# Reading a Mixed Greasy and Charged Surface: Binder Changes Against Peptide Deformylase 2

The target is peptide deformylase 2, from a family of enzymes that trim the formyl group from newly made bacterial proteins. The site studied here poses a mixed problem. Greasy side chains lie close to charged ones, and stretches of exposed backbone offer hydrogen bonds to any partner that can reach them. A binder must therefore bury oil against oil, answer charge with charge, and satisfy the backbone, all with one small surface.

The binder is a 65-residue miniprotein. Each variant was built on the template, meaning the best design so far, and compared with it. Structures and outcomes alike were computed, by scoring predicted complexes at their interface; nothing was measured.

Target sequence: MNPELLPIIQLGNPTLRQKAAWVENIHDATIQQLIDDLIATVAKANGVGIASPQVAQSYRLFIVASRPNPRYPHAPEMEPTAMINPKIVGHSTEIVEGWEGCLSVPGIRGLVPRHQAIEVEYTDRYGNLQKQTLTDFVARIFQHEFDHLDGVLFIDRVESNLNTITEEEYQELVTKNTK

Starting binder sequence: MLFLLRDKEGNKVIFYIFNGKYYYHVLGEPDVELKTKEDFLKKIKEVAEKYDVDIDEKKLKRLKF

Here is the predicted structure of the unmutated complex.
Amino acid sequence: MNPELLPIIQLGNPTLRQKAAWVENIHDATIQQLIDDLIATVAKANGVGIASPQVAQSYRLFIVASRPNPRYPHAPEMEPTAMINPKIVGHSTEIVEGWEGCLSVPGIRGLVPRHQAIEVEYTDRYGNLQKQTLTDFVARIFQHEFDHLDGVLFIDRVESNLNTITEEEYQELVTKNTK
Amino acid sequence: MLFLLRDKEGNKVIFYIFNGKYYYHVLGEPDVELKTKEDFLKKIKEVAEKYDVDIDEKKLKRLKF
Repeated sequence: MNPELLPIIQLGNPTLRQKAAWVENIHDATIQQLIDDLIATVAKANGVGIASPQVAQSYRLFIVASRPNPRYPHAPEMEPTAMINPKIVGHSTEIVEGWEGCLSVPGIRGLVPRHQAIEVEYTDRYGNLQKQTLTDFVARIFQHEFDHLDGVLFIDRVESNLNTITEEEYQELVTKNTK
Repeated sequence: MLFLLRDKEGNKVIFYIFNGKYYYHVLGEPDVELKTKEDFLKKIKEVAEKYDVDIDEKKLKRLKF
């Protein structure tokens, strides 16, 4: 099975607002191909996560793929991980704000409150149940991708017009903060 | 860019233009396409009135009609 780059659907496409379907058979060749395609697609786009609804495949499945890249130069490194039928089963009381962007909402960053830490369960691509505590940026990625499965976009969580900036403004901010 | 209107109770509507089409989103609902710029501006004024808030014209112009 060769990975293919999938078109990413954008704001205005109604699939982004649907609740995604439970994955019944994780070993299904179509699901395994979709995982490979999502991993290739997010890597090509210099993303740190991508949800199956974003490629018009409305399944409860996303990739968390934090790594340093031009869009996120300080992202912590991890292996790209498929997270199937995920759940958030606990969270910190601490909320932290952070800038988020989305391949489906091009050119815009928003300042979004998220839990600093979460306790999650998911099935990996091999069919094994995984239980983890995620923190900081990886927790933010997970919460962002989890929202996609319920038709929620990061813009829905921005609290003020003052908390949106352009991608160009964001890149300028990131450059200044690396001093 | 986005333009949002929010009342003091936390109700929110998000307005945006994408690929030359006009939309609004009420939290928890599907996005609604509005057919014309006139309809879009009328909806913004309608929501601002309902929420009893002023329209910040500088922020509205960020949408770049």

## H25->Y

Binder residue H25 sits on the third strand, where it packed against the target's R17. The change put a larger aromatic ring, with a hydroxyl group, in its place.

The H25->Y variant's predicted affinity for the target decreased sharply, so the template stayed as it was. The model could not place Y25 reliably against the target, which leaves no new contacts to interpret. Tyrosine's greater bulk may not fit beside R17.

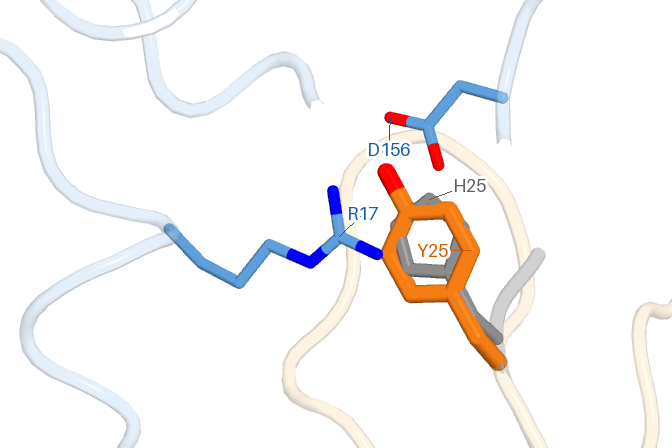
Close-up of H25->Y with target residues R17 and D156; the old side chain is gray, the new one orange and the target's residues blue. Each close-up shows one of several predicted models, with close polar atoms joined by dashes; the text goes by what most predictions agree on, which may be fewer bonds.

## L2->N

L2 lies in the loop at the binder's start, and it packed against I108 and I155 of the target. The change replaced a greasy side chain with a polar one.

By prediction, this change seems to hurt binding badly, and the template was kept. N2 had no dependable placement in the model. The likely reason is polarity: asparagine is a poor partner for two isoleucines.

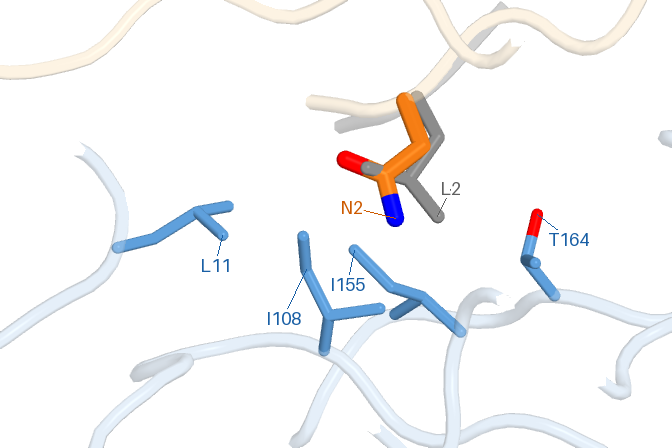
Close-up of L2->N, laid onto the earlier design's pose, with target residues L11, I108, I155 and T164.

## L27->F/P30->F

Both positions are in a binder loop. L27 packed against the target's D156, while P30 made no lasting contact. Each became phenylalanine.

The likely effect of L27->F/P30->F is that predicted binding gets stronger, and the pair was carried into the template. F27 now reached V152 as well as D156, and F30 settled against P14, R17 and Q18. H25 gained a hydrogen bond to R17, though I14 lost its packing on I155. The larger aromatic surfaces probably account for the gain, but the two changes were not tested apart.

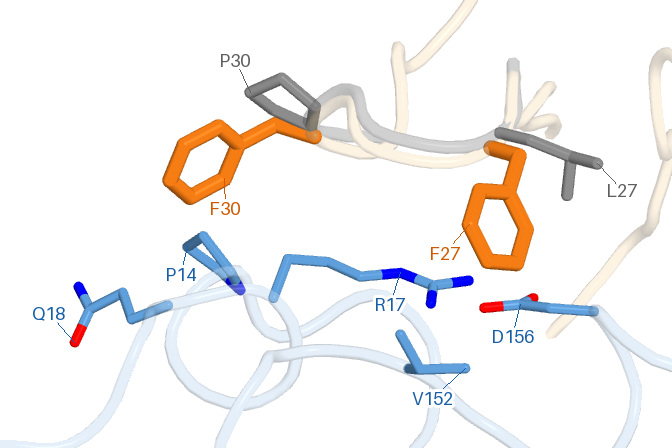
Close-up of L27->F/P30->F with target residues P14, R17, Q18, V152 and D156.

## L2->Y

In this template L2 packed against the target's I155 and T164. The change kept some greasy character but added a ring and a hydroxyl group.

Predicted binding strength for the L2->Y variant seems far lower than for the template, which was retained. Y2, too, lacked a trustworthy placement. Tyrosine is much larger than leucine, so size is a plausible cause here.

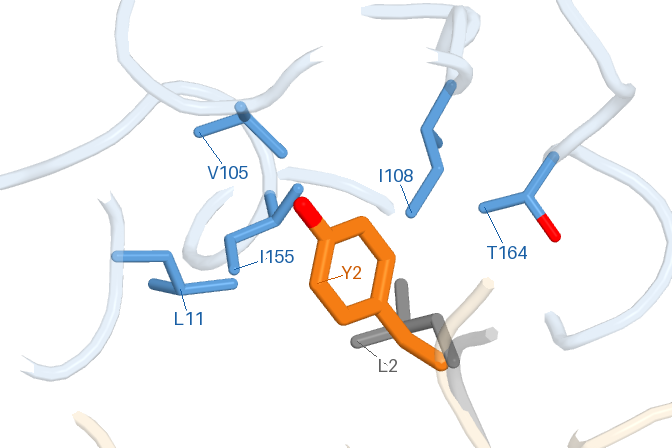
Close-up of L2->Y, laid onto the earlier design's pose, with target residues L11, V105, I108, I155 and T164.

## Y16->R/K59->P

Y16, on the second strand, packed against the target's L11. K59, on the second helix, packed against N161 and L162. One change introduced a positive charge, the other a proline.

Here is what Y16->R/K59->P does to this binder, as predicted: it lowers affinity by a wide margin. The template did not change. R16 still lay against L11, while P59 kept N161 but lost L162. A charged group suits leucine poorly and proline suits a helix poorly; either could be responsible, and the pair cannot say which.

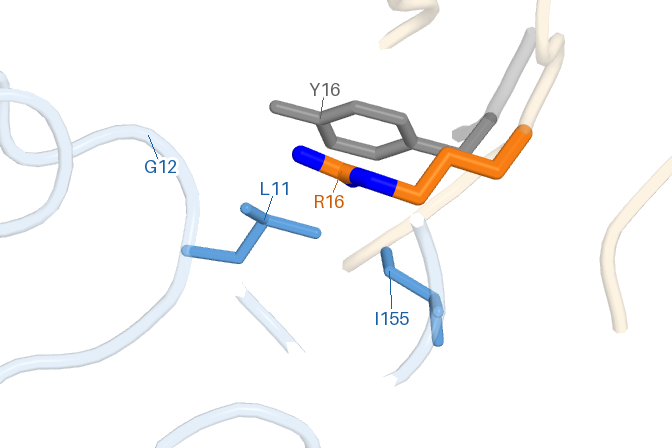
Close-up of Y16->R with target residues L11, G12 and I155.

## I14->F/Y16->E

These neighbors on the second strand faced different partners: I14 packed against the target's D156, and Y16 against L11. The changes enlarged the first side chain and made the second acidic.

The I14->F/Y16->E variant's affinity for the target decreased greatly in the predictions, and the template carried on unaltered. Neither new residue could be located with confidence. A negative charge facing L11 is a reasonable suspect, though F14 may share the blame.

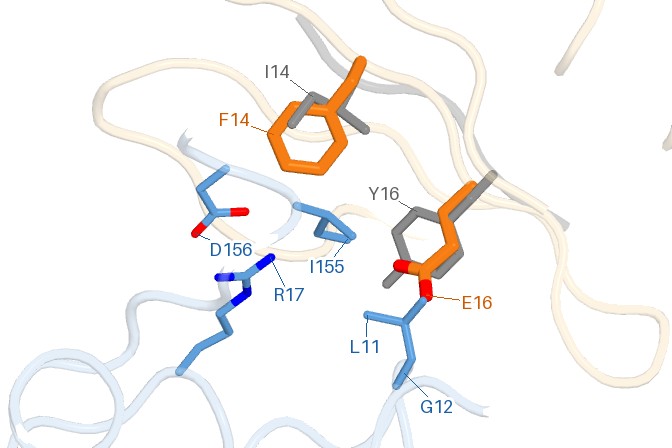
Close-up of I14->F/Y16->E, laid onto the earlier design's pose, with target residues L11, G12, R17, I155 and D156.

## F27->L/R62->K

F27 packed against V152 and D156 of the target. R62, on the second helix, hydrogen-bonded to the backbone of T164 and formed a salt bridge with E169. The first change restored the original leucine; the second kept the positive charge in a different side chain.

The verdict on F27->L/R62->K is that it seems to hurt binding, again as a prediction, so the template held. L27 lost V152, and K62 made no lasting contact at all. Smaller greasy surface and missing polar contacts both fit the result, and their shares cannot be separated.

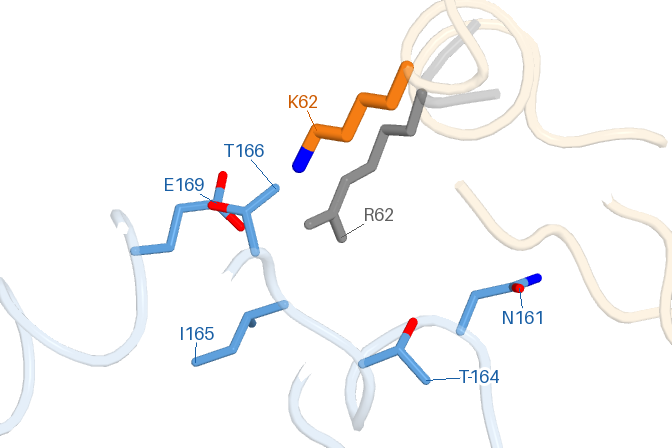
Close-up of R62->K with target residues N161, T164, I165, T166 and E169.

## R6->K/F18->M

R6, on the first strand, hydrogen-bonded to the backbone of the target's E159. F18, on the second strand, packed against Q10, L11 and P106. The pair swapped one positive side chain for another and an aromatic ring for a flexible greasy chain.

The likely effect of R6->K/F18->M is that binding gets stronger, according to the prediction, and both changes entered the template. The contacts do not explain why. K6 kept the bond to E159, M18 touched only L11, and R62 lost its bond to the T164 backbone.

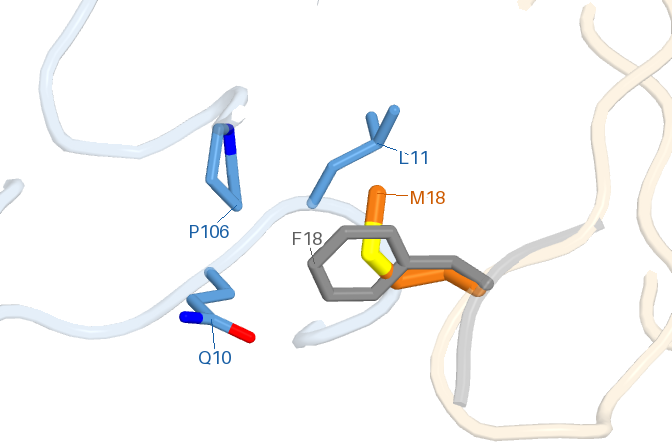
Close-up of F18->M with target residues Q10, L11 and P106.

## L4->I

L4, on the first strand, packed against the target's S160 and N161, and its backbone hydrogen-bonded to N161. The change moved a branch in a side chain of the same size.

Predicted binding strength for the L4->I variant seems level with the template, which was left in place. I4 packed against V158 and S160 and kept the backbone bond, while K6 gained a salt bridge with E159. Similar size and greasiness probably explain the small effect.

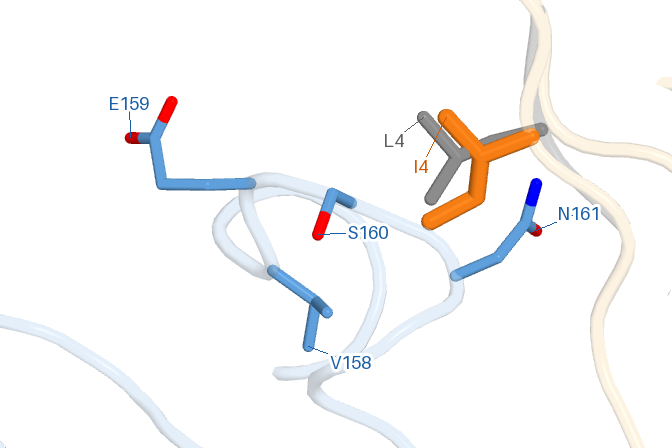
Close-up of L4->I with target residues V158, E159, S160 and N161.

## L2->V/F30->Y

L2 now packed against I108 and I155 of the target, and F30 against P14, R17 and Q18. The first change shortened a greasy side chain; the second added a hydroxyl group to a ring.

Here is what L2->V/F30->Y does to this binder in the model: it lowers affinity drastically. The template was not replaced. V2 kept I155 but lost I108, and Y30 held no steady contact. Valine's smaller size may explain the loss at I108, but the fall cannot be assigned to either change alone.

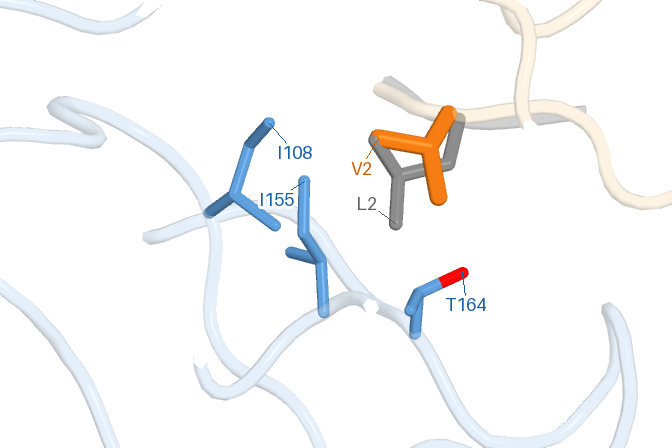
Close-up of L2->V with target residues I108, I155 and T164.

## F3->L

F3, on the first strand, only grazed the target's N161. The change traded its ring for a smaller greasy side chain.

The F3->L variant's predicted affinity for the target was maintained, and the template was kept. L3 also grazed N161. Elsewhere, M1 gained I108 and I14 gained I155, while K59 lost N161 and R62 exchanged its salt bridge with E169 for a bond to the N161 backbone. A residue so lightly engaged probably has little to lose.

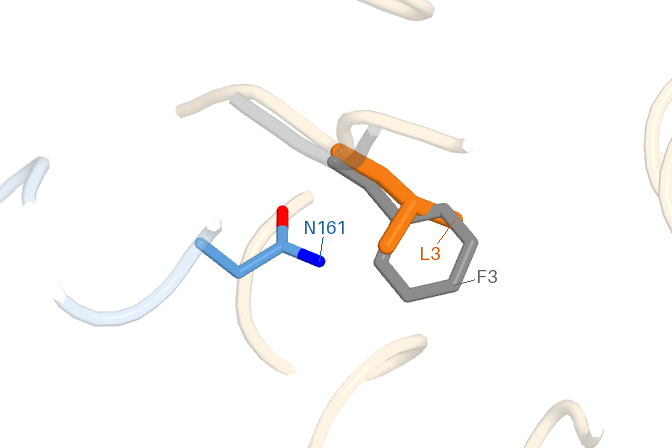
Close-up of F3->L with target residue N161.

## L4->K

The template still had L4 against S160 and N161, with its backbone bonded to N161. This change placed a long, positively charged side chain there.

By prediction, L4->K seems to hurt binding, and the template stood. K4 kept the backbone bond and its side chain gained hydrogen bonds to the backbone of I155 and V158. K6 also gained a salt bridge with E159, but K12 lost its bond to the V158 backbone. The new polar contacts apparently did not repay the lost greasy packing.

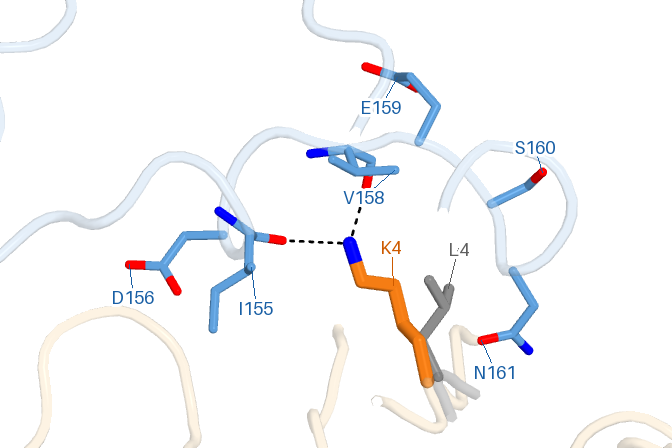
Close-up of L4->K with target residues I155, D156, V158, E159, S160 and N161.

## K6->G/D7->S

K6 hydrogen-bonded to the backbone of the target's E159, whereas its neighbor D7 had no lasting contact. The pair removed one side chain entirely and replaced an acid with a small polar residue.

The likely effect of K6->G/D7->S is that binding gets weaker, on the computed evidence, so the template remained. Neither G6 nor S7 held the target, although I14 regained I155. Glycine has no side chain to replace the lost bond, a probable cause, but D7->S was not isolated.

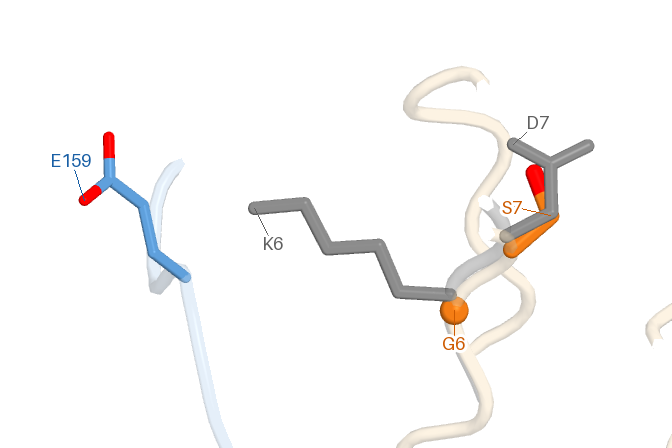
Close-up of K6->G/D7->S with target residue E159.

## K59->Y

K59 packed against the target's N161 from the second helix. The change replaced its charged chain with an aromatic ring.

Predicted binding strength for the K59->Y variant seems higher than for the template, and Y59 was carried forward. It packed against both N161 and L162. I14 regained I155, and R62 bonded to the backbone of N161 and T164 while giving up its salt bridge with E169. The broad ring probably covers L162 better than lysine did.

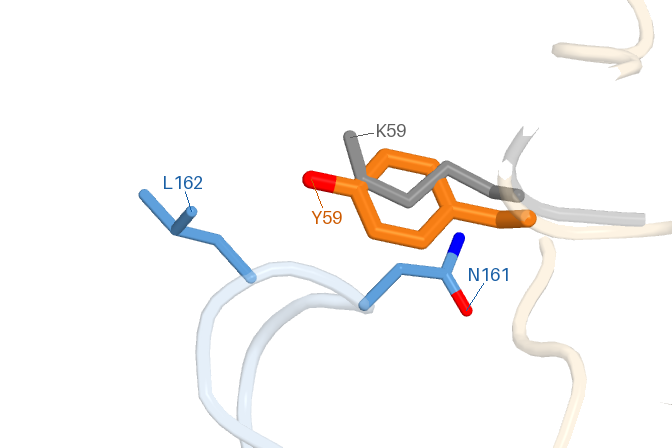
Close-up of K59->Y with target residues N161 and L162.

## E29->N

E29, in a loop, made only a marginal contact with the target's R17. The change removed its negative charge and kept it polar.

Here is what E29->N does to this binder, by prediction: it keeps affinity essentially unchanged. The template was not updated. N29 touched R17 just as lightly, so the charge at this position probably contributed little.

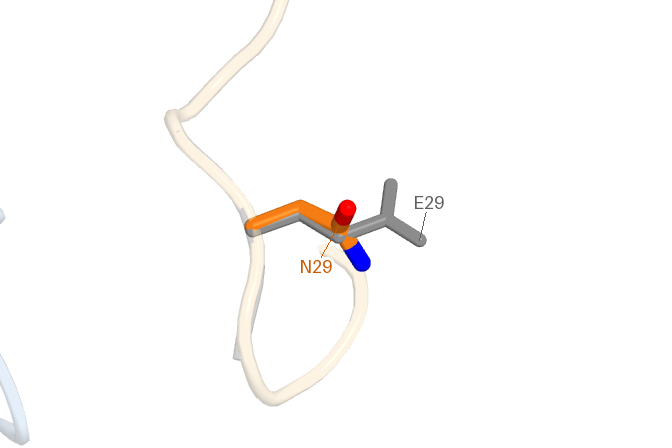
Close-up of E29->N, with no target residue near enough to be drawn.

## L4->H/Y59->H

L4 now packed against V158, S160 and N161 of the target, with its backbone bonded to N161. Y59 packed against N161 and L162. Both became histidine.

The L4->H/Y59->H variant's affinity for the target decreased in the predictions, and the template was retained. H4 lost V158 but gained a side-chain hydrogen bond to N161; H59 kept both partners. R62 lost its bonds to the N161 backbone and the T164 side chain. Histidine is more polar than either residue it replaced, which may matter, but the pair hides each one's share.

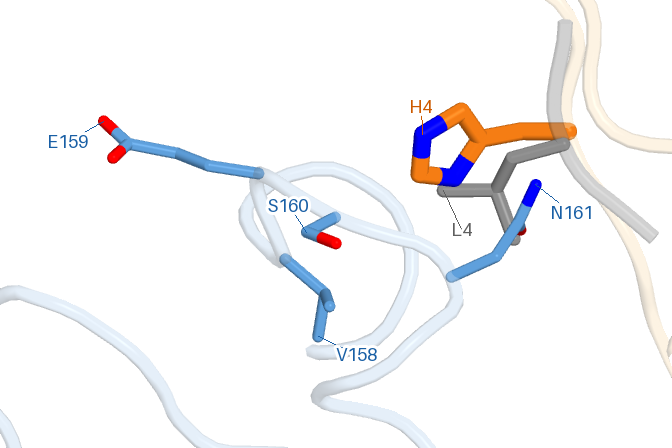
Close-up of L4->H with target residues V158, E159, S160 and N161.

## D31->L

D31, in a loop, packed against the target's R17 and formed a salt bridge with it. The change substituted a greasy, uncharged side chain.

D31->L seems to hurt binding severely, as modelled, so the template was unchanged. L31 scarcely met R17, F30 lost P14 and R17, and K6 lost the E159 backbone. Losing the negative charge that paired with R17 is the likeliest cause.

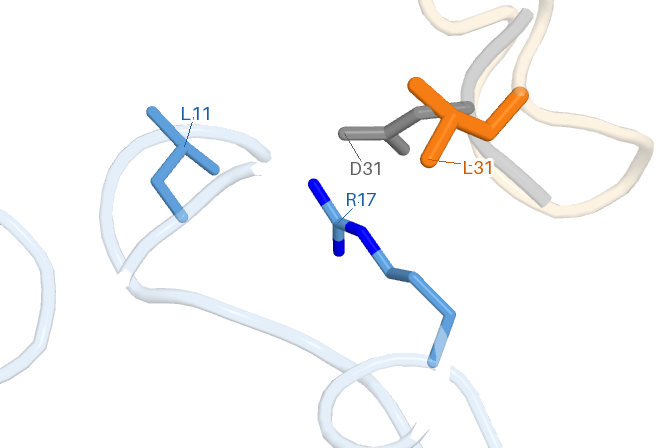
Close-up of D31->L with target residues L11 and R17.

## The final design

The best design overall was the template carrying L27->F/P30->F, R6->K/F18->M and K59->Y. Its predicted binding was far stronger than the starting design's.

Final binder sequence: MLFLLKDKEGNKVIFYIMNGKYYYHVFGEFDVELKTKEDFLKKIKEVAEKYDVDIDEKYLKRLKF

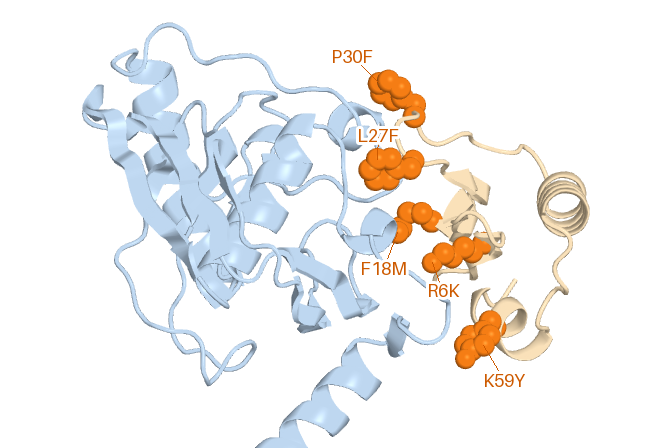
The whole final complex, with the target pale blue, the binder pale orange and the side chains that differ from the start shown as orange spheres.

## What this target wants from a binder

The predictions favor a leucine at binder position 2, facing I108 and I155: polar asparagine and bulky tyrosine each failed there alone, and valine fared badly alongside F30->Y. Position 4 favors a greasy side chain of leucine's size, since isoleucine held level and lysine did not.

Around R17, the predictions favor an acid at position 31 and histidine at position 25. Phenylalanines at 27 and 30 look useful beside them, though their gain came as a pair. At position 59, against N161 and L162, an aromatic tyrosine improved on lysine by itself.

Other lessons are less certain because changes came together. Keeping tyrosine at 16, against L11, looks prudent, as does keeping a positive side chain at 6 to reach the E159 backbone and arginine at 62. Methionine at 18 is acceptable in the company of K6. Positions 3 and 29 tolerated the changes tried. Above all, the predictions advise against putting polar or oversized groups at position 2, charge at position 4, or a greasy residue where R17 expects an acid.